The starting design was a 64-residue minibinder modelled against a DUF2690 domain-containing protein, with its fourth strand paired to a target strand and its helix lying alongside.

Target: MNALTRKFATVGSALAMAGSSLLLASSPASAATSCYASSCAGLDPSTTICQNDARTVADTDYPGVELRYSPTCRAAWARYNRGAGFSFDVSIERWNGSYGTAVYSTHYSGNGSTVWTRMINDAGLLARACGRVSANDYGCSAAY

Starting design: MEVFEIERGGKRLTIEIWRERDRLIIYIKMEDGEDVRVIFRDNTSDEDREEAMLIIRRALEEVQ

In silico complex, binder last:
Amino acid sequence: MNALTRKFATVGSALAMAGSSLLLASSPASAATSCYASSCAGLDPSTTICQNDARTVADTDYPGVELRYSPTCRAAWARYNRGAGFSFDVSIERWNGSYGTAVYSTHYSGNGSTVWTRMINDAGLLARACGRVSANDYGCSAAY
Amino acid sequence: MEVFEIERGGKRLTIEIWRERDRLIIYIKMEDGEDVRVIFRDNTSDEDREEAMLIIRRALEEVQ
């Protein structure tokens, strides 16, 4: 392969699968985005390396929303995967010890799908996950 | 309360801004159900404001 081909041959390399198990191993996977702490804020965890080591550090008792945390990224988000038959909002919030300052929501439609929020920084900070059915019908996790 | 509707990247969004007692609330609703609610209080730190603004900006940029 010559130098000219290398400048724009990315497309050709991605399709040479049959004779090129090495190329599959070497080229086709897009790397997940990396981020750390504040640089994770507002990113979708499913597109980042943060999902790879995430763990549930707290949850709401009702409606069952998980607070997810990635030690590698030091970032947090909220996730729902329990399949309730009613709709509600899944949210992650910045917790300052007394109240929430930013709330980021994703709507769960009651259809059994898994839904999640974008990330916030959680390096030396606190976050909570919440599920909200209505103004007075909601639950929030412990802060982490 | 102020309400703004805008279109961006073929998606519709609504921005609602109002006060409740000591809070300024900014609520951004996207057509596809992704929402951002930001609460500014008199004592909201600069760091919290910056994170909230980054989250808002990234949410708005993805409607392109």
């Amino acid at each position: 392969m010559n130098a000219l081909t290398r400048k724009f041959a990315t497309v050709g390399s991605a399709l040479a699968m049959a004779g090129s198990s090495l190329l599959l191993a070497s080229s086709p996977a897009s790397a997940a985005t990396s981020c750390y702490a504040s640089s994770c804020a507002g990113l979708d965890p499913s597109t980042t390396i943060c999902q790879n080591d995430a763990r549930t550090v707290a949850d709401t008792d009702y409606p069952g929303v998980e607070l997810r945390y990635s030690p590698t990224c030091r970032a947090a988000w909220a996730r729902y995967n329990r399949g309730a038959g009613f709709s509600f909002d899944v949210s992650i919030e910045r917790w300052n010890g007394s109240y929430g300052t930013a709330v980021y929501s994703t709507h769960y439609s009651g259809n059994g799908s898994t839904v999640w929020t974008r990330m916030i920084n959680d390096a030396g900070l606190l976050a909570r996950a919440c599920g909200r059915v209505s103004a007075n019908d909601y639950g929030c996790s412990a802060a982490y | 309360m102020e309400v703004f509707e805008i279109e961006r990247g073929g998606k519709r969004l609504t921005i609602e801004i109002w006060r409740e007692r000591d809070r300024l609330i900014i609520y951004i609703k996207m057509e596809d159900g992704e929402d951002v609610r930001v609460i500014f209080r008199d004592n909201t730190s600069d760091e919290d404001r910056e994170e909230a603004m980054l989250i808002i900006r990234r949410a708005l940029e993805e409607v392109q």

Binder Gly33, Asp35, Arg37 and Ile39 made backbone hydrogen bonds to target His107, Ser105, Val103 and Thr101, respectively. The following binder loop met target Tyr99, while the helix covered target Ala41 and Tyr104 and formed salt bridges to Arg94 and Arg118. All structures and outcomes here came from computational prediction, with no experimental check. Each variant was made from the incumbent, the best design so far, and every mutation was in the binder.

## Variant 1: position 52

Alanine 52, a helix residue without steady target contact, was changed to methionine. With this mutation, binding was predicted to go down. The model could not place the binder reliably, perhaps because the larger side chain disturbed packing around the helix.

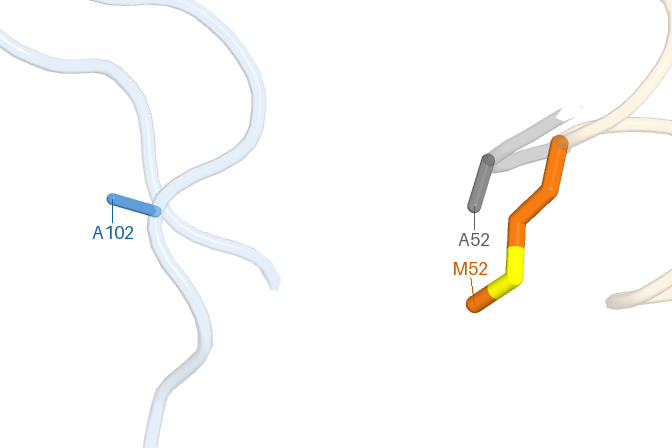
Alanine 52 to methionine near target Ala102, with the old side chain gray, the new one orange and target residues blue. Dashes in these pictures mark polar contacts in a single prediction; the text goes by what most predictions agree on, which may be fewer bonds.

## Variant 2: positions 54, 55 and 58

Leucine 54 to tryptophan, isoleucine 55 to glutamine and arginine 58 to threonine were combined in the helix. Leu54 had grazed target Ser38 and Ala41, Ile55 had packed against Ala41 and Tyr104, and Arg58 had hydrogen-bonded to the Ser39 and Ala41 backbone. According to the prediction, the variant bound far worse than the incumbent. No dependable pose emerged. Lost nonpolar packing and hydrogen bonds were plausible causes, but no mutation was isolated.

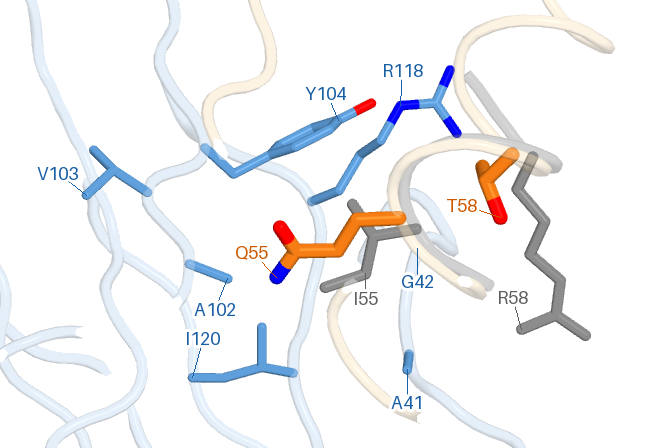
Arginine 58 to threonine and isoleucine 55 to glutamine, with target Ala41, Gly42 and Tyr104.

## Variant 3: position 41

Arginine 41, which rested against target Tyr99 from the binder's loop, was changed to asparagine. Judged against the incumbent, the predicted hold was much looser. The binder's placement became uncertain; asparagine may have been too short to cover the ring.

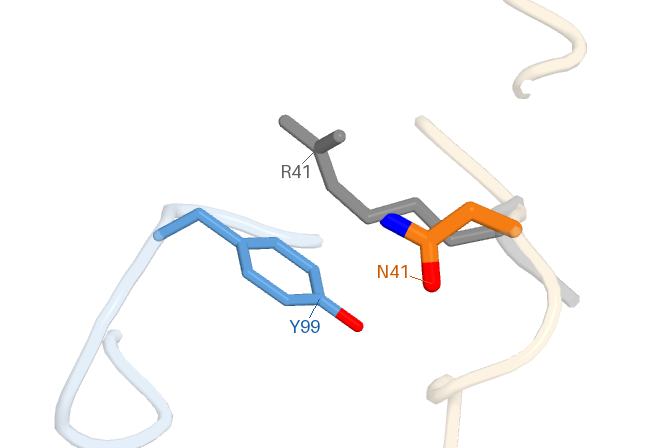
Arginine 41 to asparagine, with target Tyr99.

## Variant 4: position 36

Valine 36, on the pairing strand and packed against target Tyr104, was changed to glutamine. Predicted binding stayed about flat, and the incumbent remained. The pose shifted, leaving glutamine brushing target Ser105, Thr106 and Arg118. These polar neighbours may have offset the lost packing.

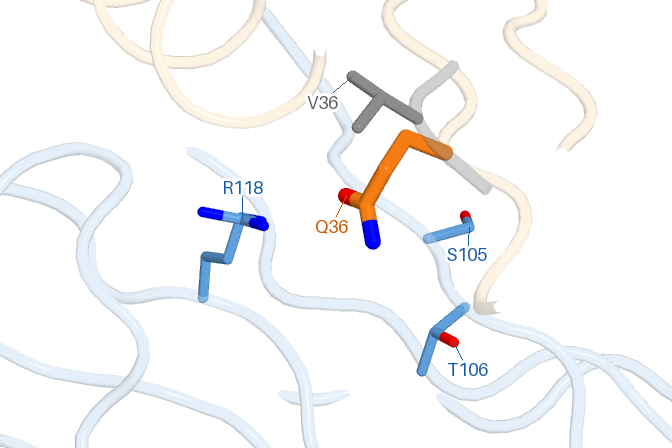
Valine 36 to glutamine, with target Ser105, Thr106 and Arg118.

## Variant 5: position 43

Asparagine 43, a loop residue hydrogen-bonded to target Tyr99, was changed to valine. The variant was predicted to bind far worse than the incumbent, and its pose was unresolved. Valine's side chain cannot hydrogen-bond, and its branching may also have suited the loop poorly.

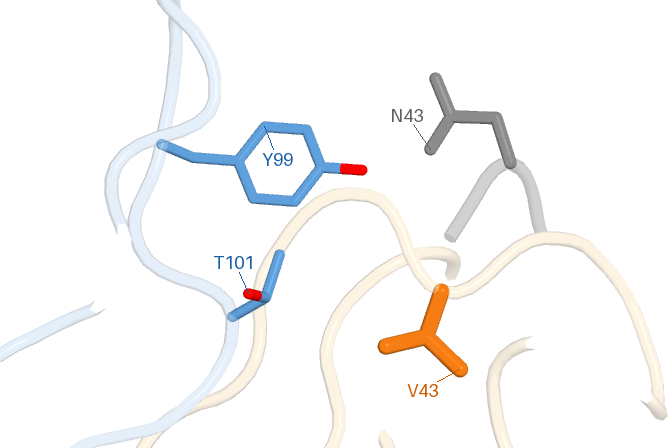
Asparagine 43 to valine, with target Tyr99 and Thr101.

## Variant 6: position 59

Alanine 59, on the helix and just within reach of target Arg118, was changed to glutamate. The modelled hold was much looser than the incumbent's, with no reliable placement. Although the charge complemented arginine, there may have been too little room for it.

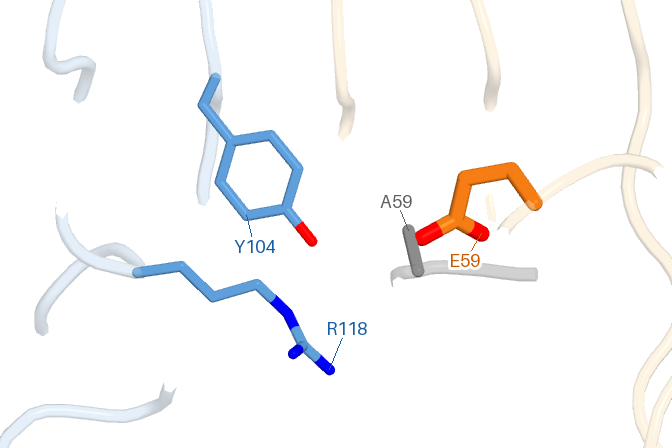
Alanine 59 to glutamate, with target Tyr104 and Arg118.

## Variant 7: position 35

Aspartate 35, whose backbone paired with target Ser105, was changed to glutamate. Binding was predicted to go up, and this variant became the incumbent. Glu35 only grazed Ser105, so the contacts did not explain the gain. Glutamate generally suits strands better than aspartate, which may have helped.

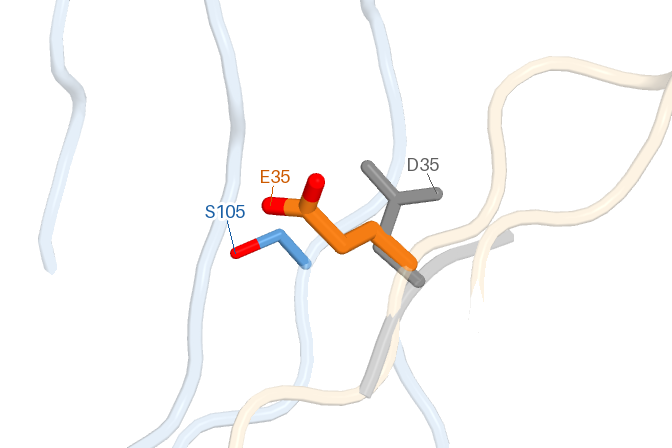
Aspartate 35 to glutamate, with target Ser105.

## Variant 8: positions 38, 52 and 58

Valine 38 to methionine, alanine 52 to glycine and arginine 58 to histidine came together. Only Arg58 had steady contacts, bonding to the target's Ser39 and Ala41 backbone and lying against Gly42 and Leu43. According to the prediction, the variant bound far worse than the Glu35 incumbent. No trustworthy pose was found. Glycine may have loosened the helix, but the three effects could not be separated.

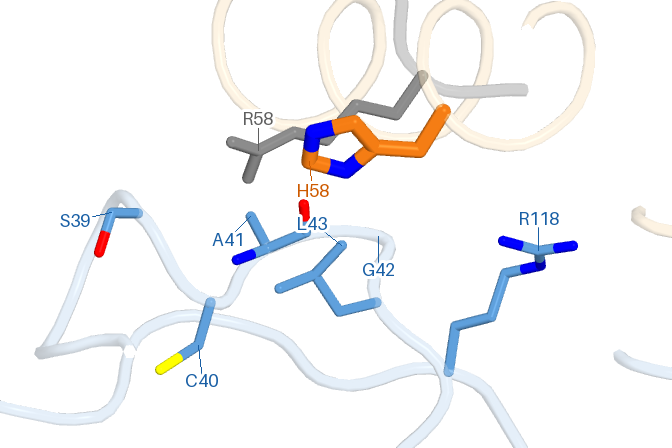
Arginine 58 to histidine, with target Ser39, Ala41, Gly42 and Leu43.

## Variant 9: positions 34, 58 and 61

The mutations were glutamate 34 to proline, arginine 58 to valine and glutamate 61 to arginine. Glu34 had formed a salt bridge with target Arg118, Arg58 had gripped the target loop around Ala41, and Glu61 had no lasting contact. Against the incumbent, the predicted hold was much looser and the pose uncertain. Proline removed a charge and could have distorted the strand, while valine lacked arginine's hydrogen bonds; either might have contributed.

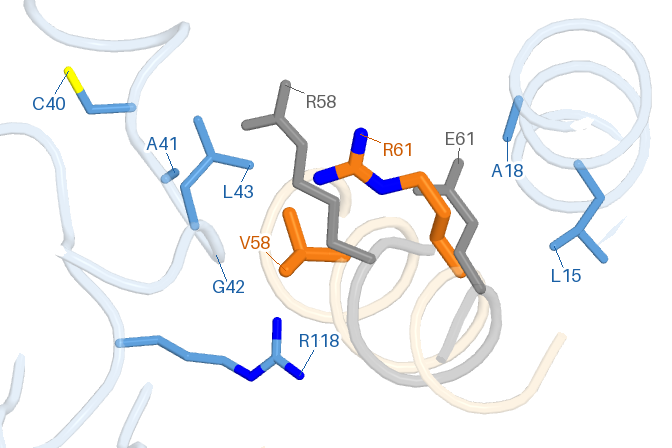
Arginine 58 to valine and glutamate 61 to arginine, with target Leu15, Ala41, Leu43 and Arg118.

## Variant 10: positions 48, 55 and 57

Aspartate 48 to glutamine, isoleucine 55 to glycine and arginine 57 to tyrosine all fell in the helix. Asp48 had skimmed target Arg94 and Thr101, Ile55 had covered Ala41, Gly42 and Tyr104, and Arg57 had no steady partner. Predicted binding went down sharply, and the model settled on no pose. Removing the side chain at 55 was a likely contributor, though it was not tested alone.

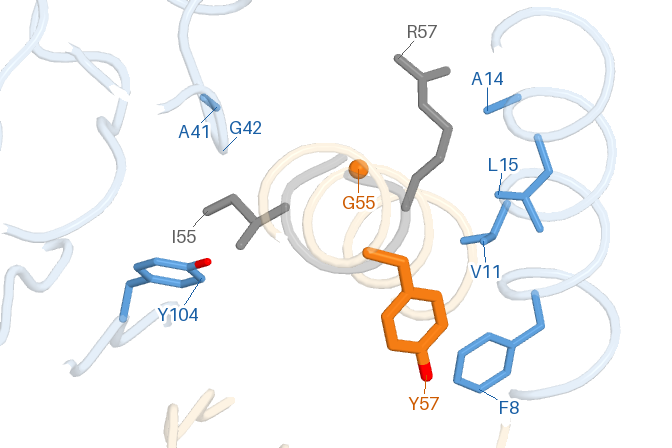
Isoleucine 55 to glycine and arginine 57 to tyrosine, with target Ala41, Gly42 and Tyr104.

## Variant 11: position 36

Valine 36, now in only light contact with target Tyr104, was changed to alanine. The variant was predicted to bind worse than the incumbent. In a shifted pose, Ala36 packed against Tyr104 and binder Ile39 gained contact with target Thr101, so the contacts did not account for the decline. Alanine may have supported the strand less well than valine or glutamine.

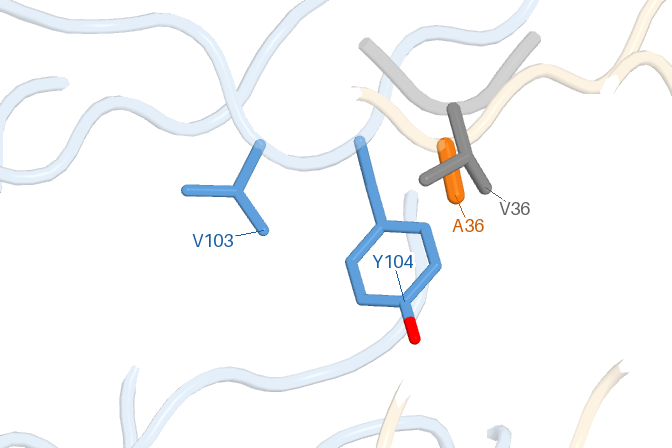
Valine 36 to alanine, with target Val103 and Tyr104.

## Variant 12: positions 26, 43 and 55

Isoleucine 26 to valine, asparagine 43 to glutamate and isoleucine 55 to valine were combined. Ile26, on the third strand, had no steady target contact; Asn43 had bonded to target Tyr99, and Ile55 had covered Ala41, Gly42 and Tyr104. The predicted hold was neither firmer nor looser, so the incumbent stayed. Glu43 lay against Tyr99, Val55 kept Ala41 and Gly42 but lost Tyr104, and Val26 stayed off the interface. Keeping 43 polar and 55 nonpolar probably preserved enough of the fit.

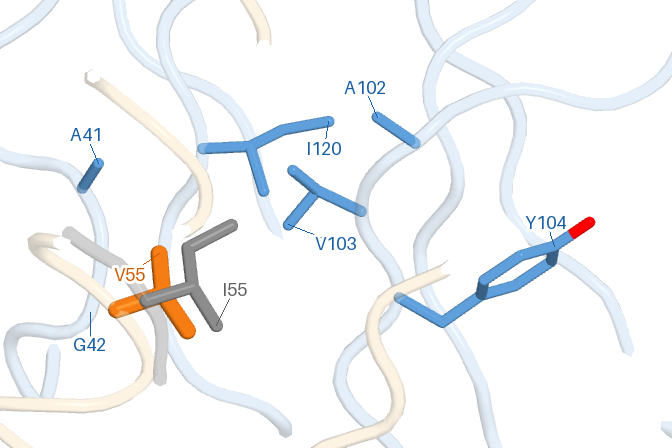
Isoleucine 55 to valine, with target Ala41, Gly42 and Tyr104.

## Variant 13: position 37

Arginine 37, on the pairing strand and lying against target Val103, was changed to leucine. With this mutation, binding was predicted to fall steeply. Leu37 instead packed against target Ser105 and bonded to its backbone. That suggested the strands had slipped into a less favorable register.

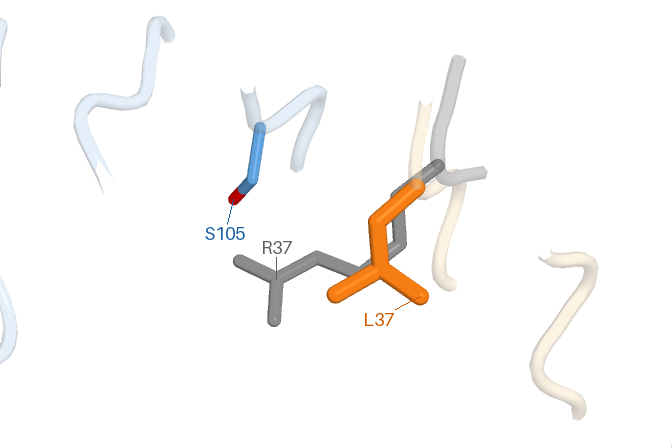
Arginine 37 to leucine, with target Ser105.

## Variant 14: position 59

Alanine 59, at the fringe of target Arg118, was changed to aspartate. According to the prediction, the variant bound far worse than the incumbent, with no convincing pose. As with glutamate, crowding or repulsion from nearby binder acids such as Glu62 may have outweighed any attraction to Arg118.

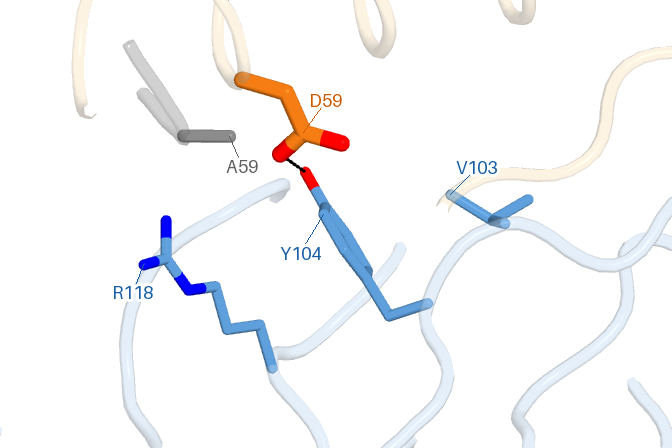
Alanine 59 to aspartate, with target Val103, Tyr104 and Arg118.

## Variant 15: position 41

Arginine 41 to asparagine was tried on the Glu35 incumbent, where Arg41 had no steady target contact. The predicted hold was again much looser, and the binder could not be placed reliably. Lost Tyr99 packing could not explain both results, so arginine may instead have supported the loop's shape or the binder's charge balance.

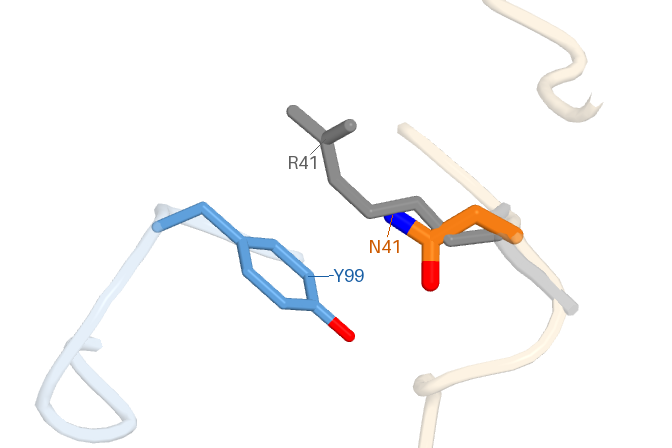
Arginine 41 to asparagine, with target Tyr99.

## Variant 16: position 34

Glutamate 34, the strand residue salt-bridged to target Arg118, was changed to leucine. Predicted binding went down greatly, and the pose became uncertain. Leucine could not pair with the positive charge, which suggested that this bridge helped anchor the strand.

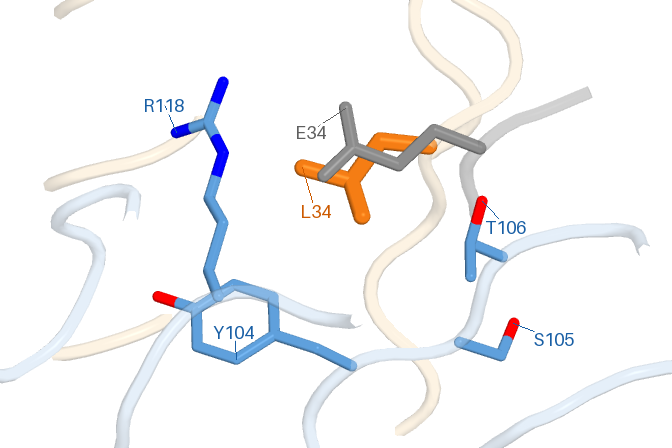
Glutamate 34 to leucine, with target Tyr104, Thr106 and Arg118.

## Variant 17: position 51

Glutamate 51 was changed to lysine. From the helix, it had formed a salt bridge with target Arg94, bonded to the Asn121 backbone and packed against Ala41 and Ile120. The variant was predicted to bind far worse than the incumbent and had no dependable pose. Charge reversal probably turned attraction to Arg94 into repulsion.

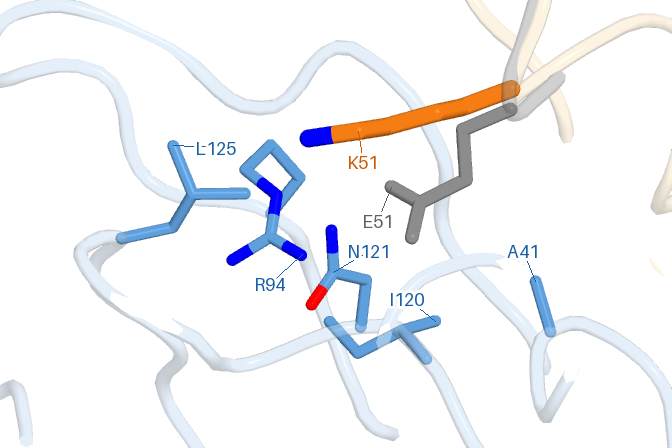
Glutamate 51 to lysine, with target Ala41, Arg94, Ile120 and Asn121.

## Variant 18: position 51

Glutamate 51, with the same contacts around target Arg94, was changed to glycine. The predicted hold was looser than the incumbent's. Gly51 made no lasting contact, though binder Asp48 now packed against Arg94. The loss was smaller than with lysine, consistent with a missing charge costing less than a repelling one.

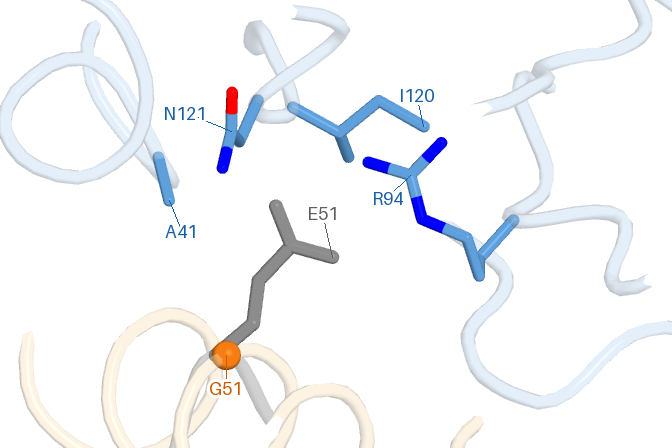
Glutamate 51 to glycine, with target Ala41, Arg94, Ile120 and Asn121.

## Variant 19: positions 30, 43 and 58

Methionine 30 to tyrosine, asparagine 43 to aspartate and arginine 58 to histidine were combined. Met30, on the third strand, had grazed target Arg118; Asn43 had bonded to Tyr99, and Arg58 to the Ser39 and Ala41 backbone. Binding was predicted to go up greatly, making this the new incumbent.

Tyr30 packed against target Arg118, Asp43 kept the Tyr99 bond, and His58 bonded to the Ala41 backbone. As the pose shifted, binder Arg37 gained a hydrogen bond to the target's Gly100 backbone, Val38 met Ala102, and Thr44 bonded to Tyr99. Binder Glu51 and Ile55 left target Ala41, and Glu51 lost its Asn121 bond. An aromatic ring suits arginine's flat, charged group, and aspartate is a strong hydrogen-bond acceptor, but no mutation could be credited alone. His58 had also appeared in the much poorer variant 8.

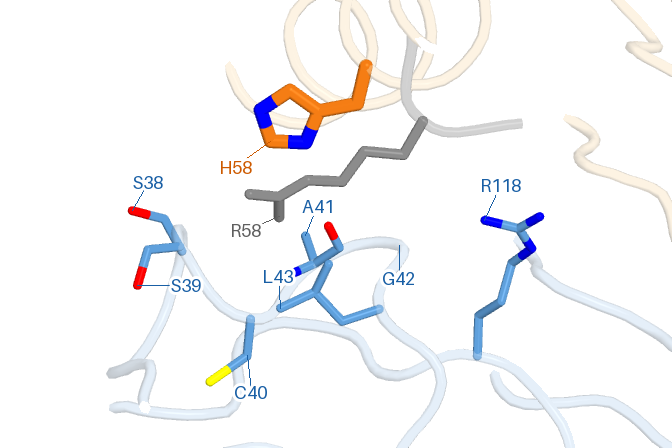
Arginine 58 to histidine, with target Ser39, Ala41, Gly42 and Leu43.

## The resulting design

Variant 19 was the best overall, carrying Tyr30, Glu35, Asp43 and His58. It had a confidently modelled interface and was predicted to bind far better than the start.

Final design: MEVFEIERGGKRLTIEIWRERDRLIIYIKYEDGEEVRVIFRDDTSDEDREEAMLIIRHALEEVQ

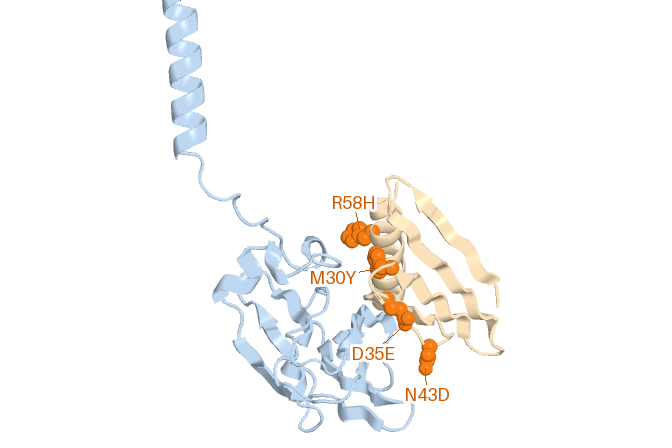
The final complex, with the target pale blue, the binder pale orange and side chains that differ from the start as orange spheres.

The predictions favored a binder strand paired with target Thr101, Val103 and Ser105, with glutamate over aspartate at 35 and arginine over leucine at 37. They favored acids facing both target arginines: binder Glu51 at Arg94, and Glu34 and Glu62 at Arg118, where Tyr30 added an aromatic face. Target Tyr99 suited a polar residue at binder position 43, with Arg41 retained nearby. Target Tyr104 was covered by nonpolar Val36 and Ile55, although glutamine at 36 and, in combination, valine at 55 were tolerated. The target's Ala41 backbone was met by a hydrogen-bond donor at 58, either arginine or histidine.

The predictions disfavored removing the acid at 34 or 51, and especially reversing the charge at 51. They also argued against acids at 59, methionine at 52, alanine at 36, asparagine at 41 and valine at 43.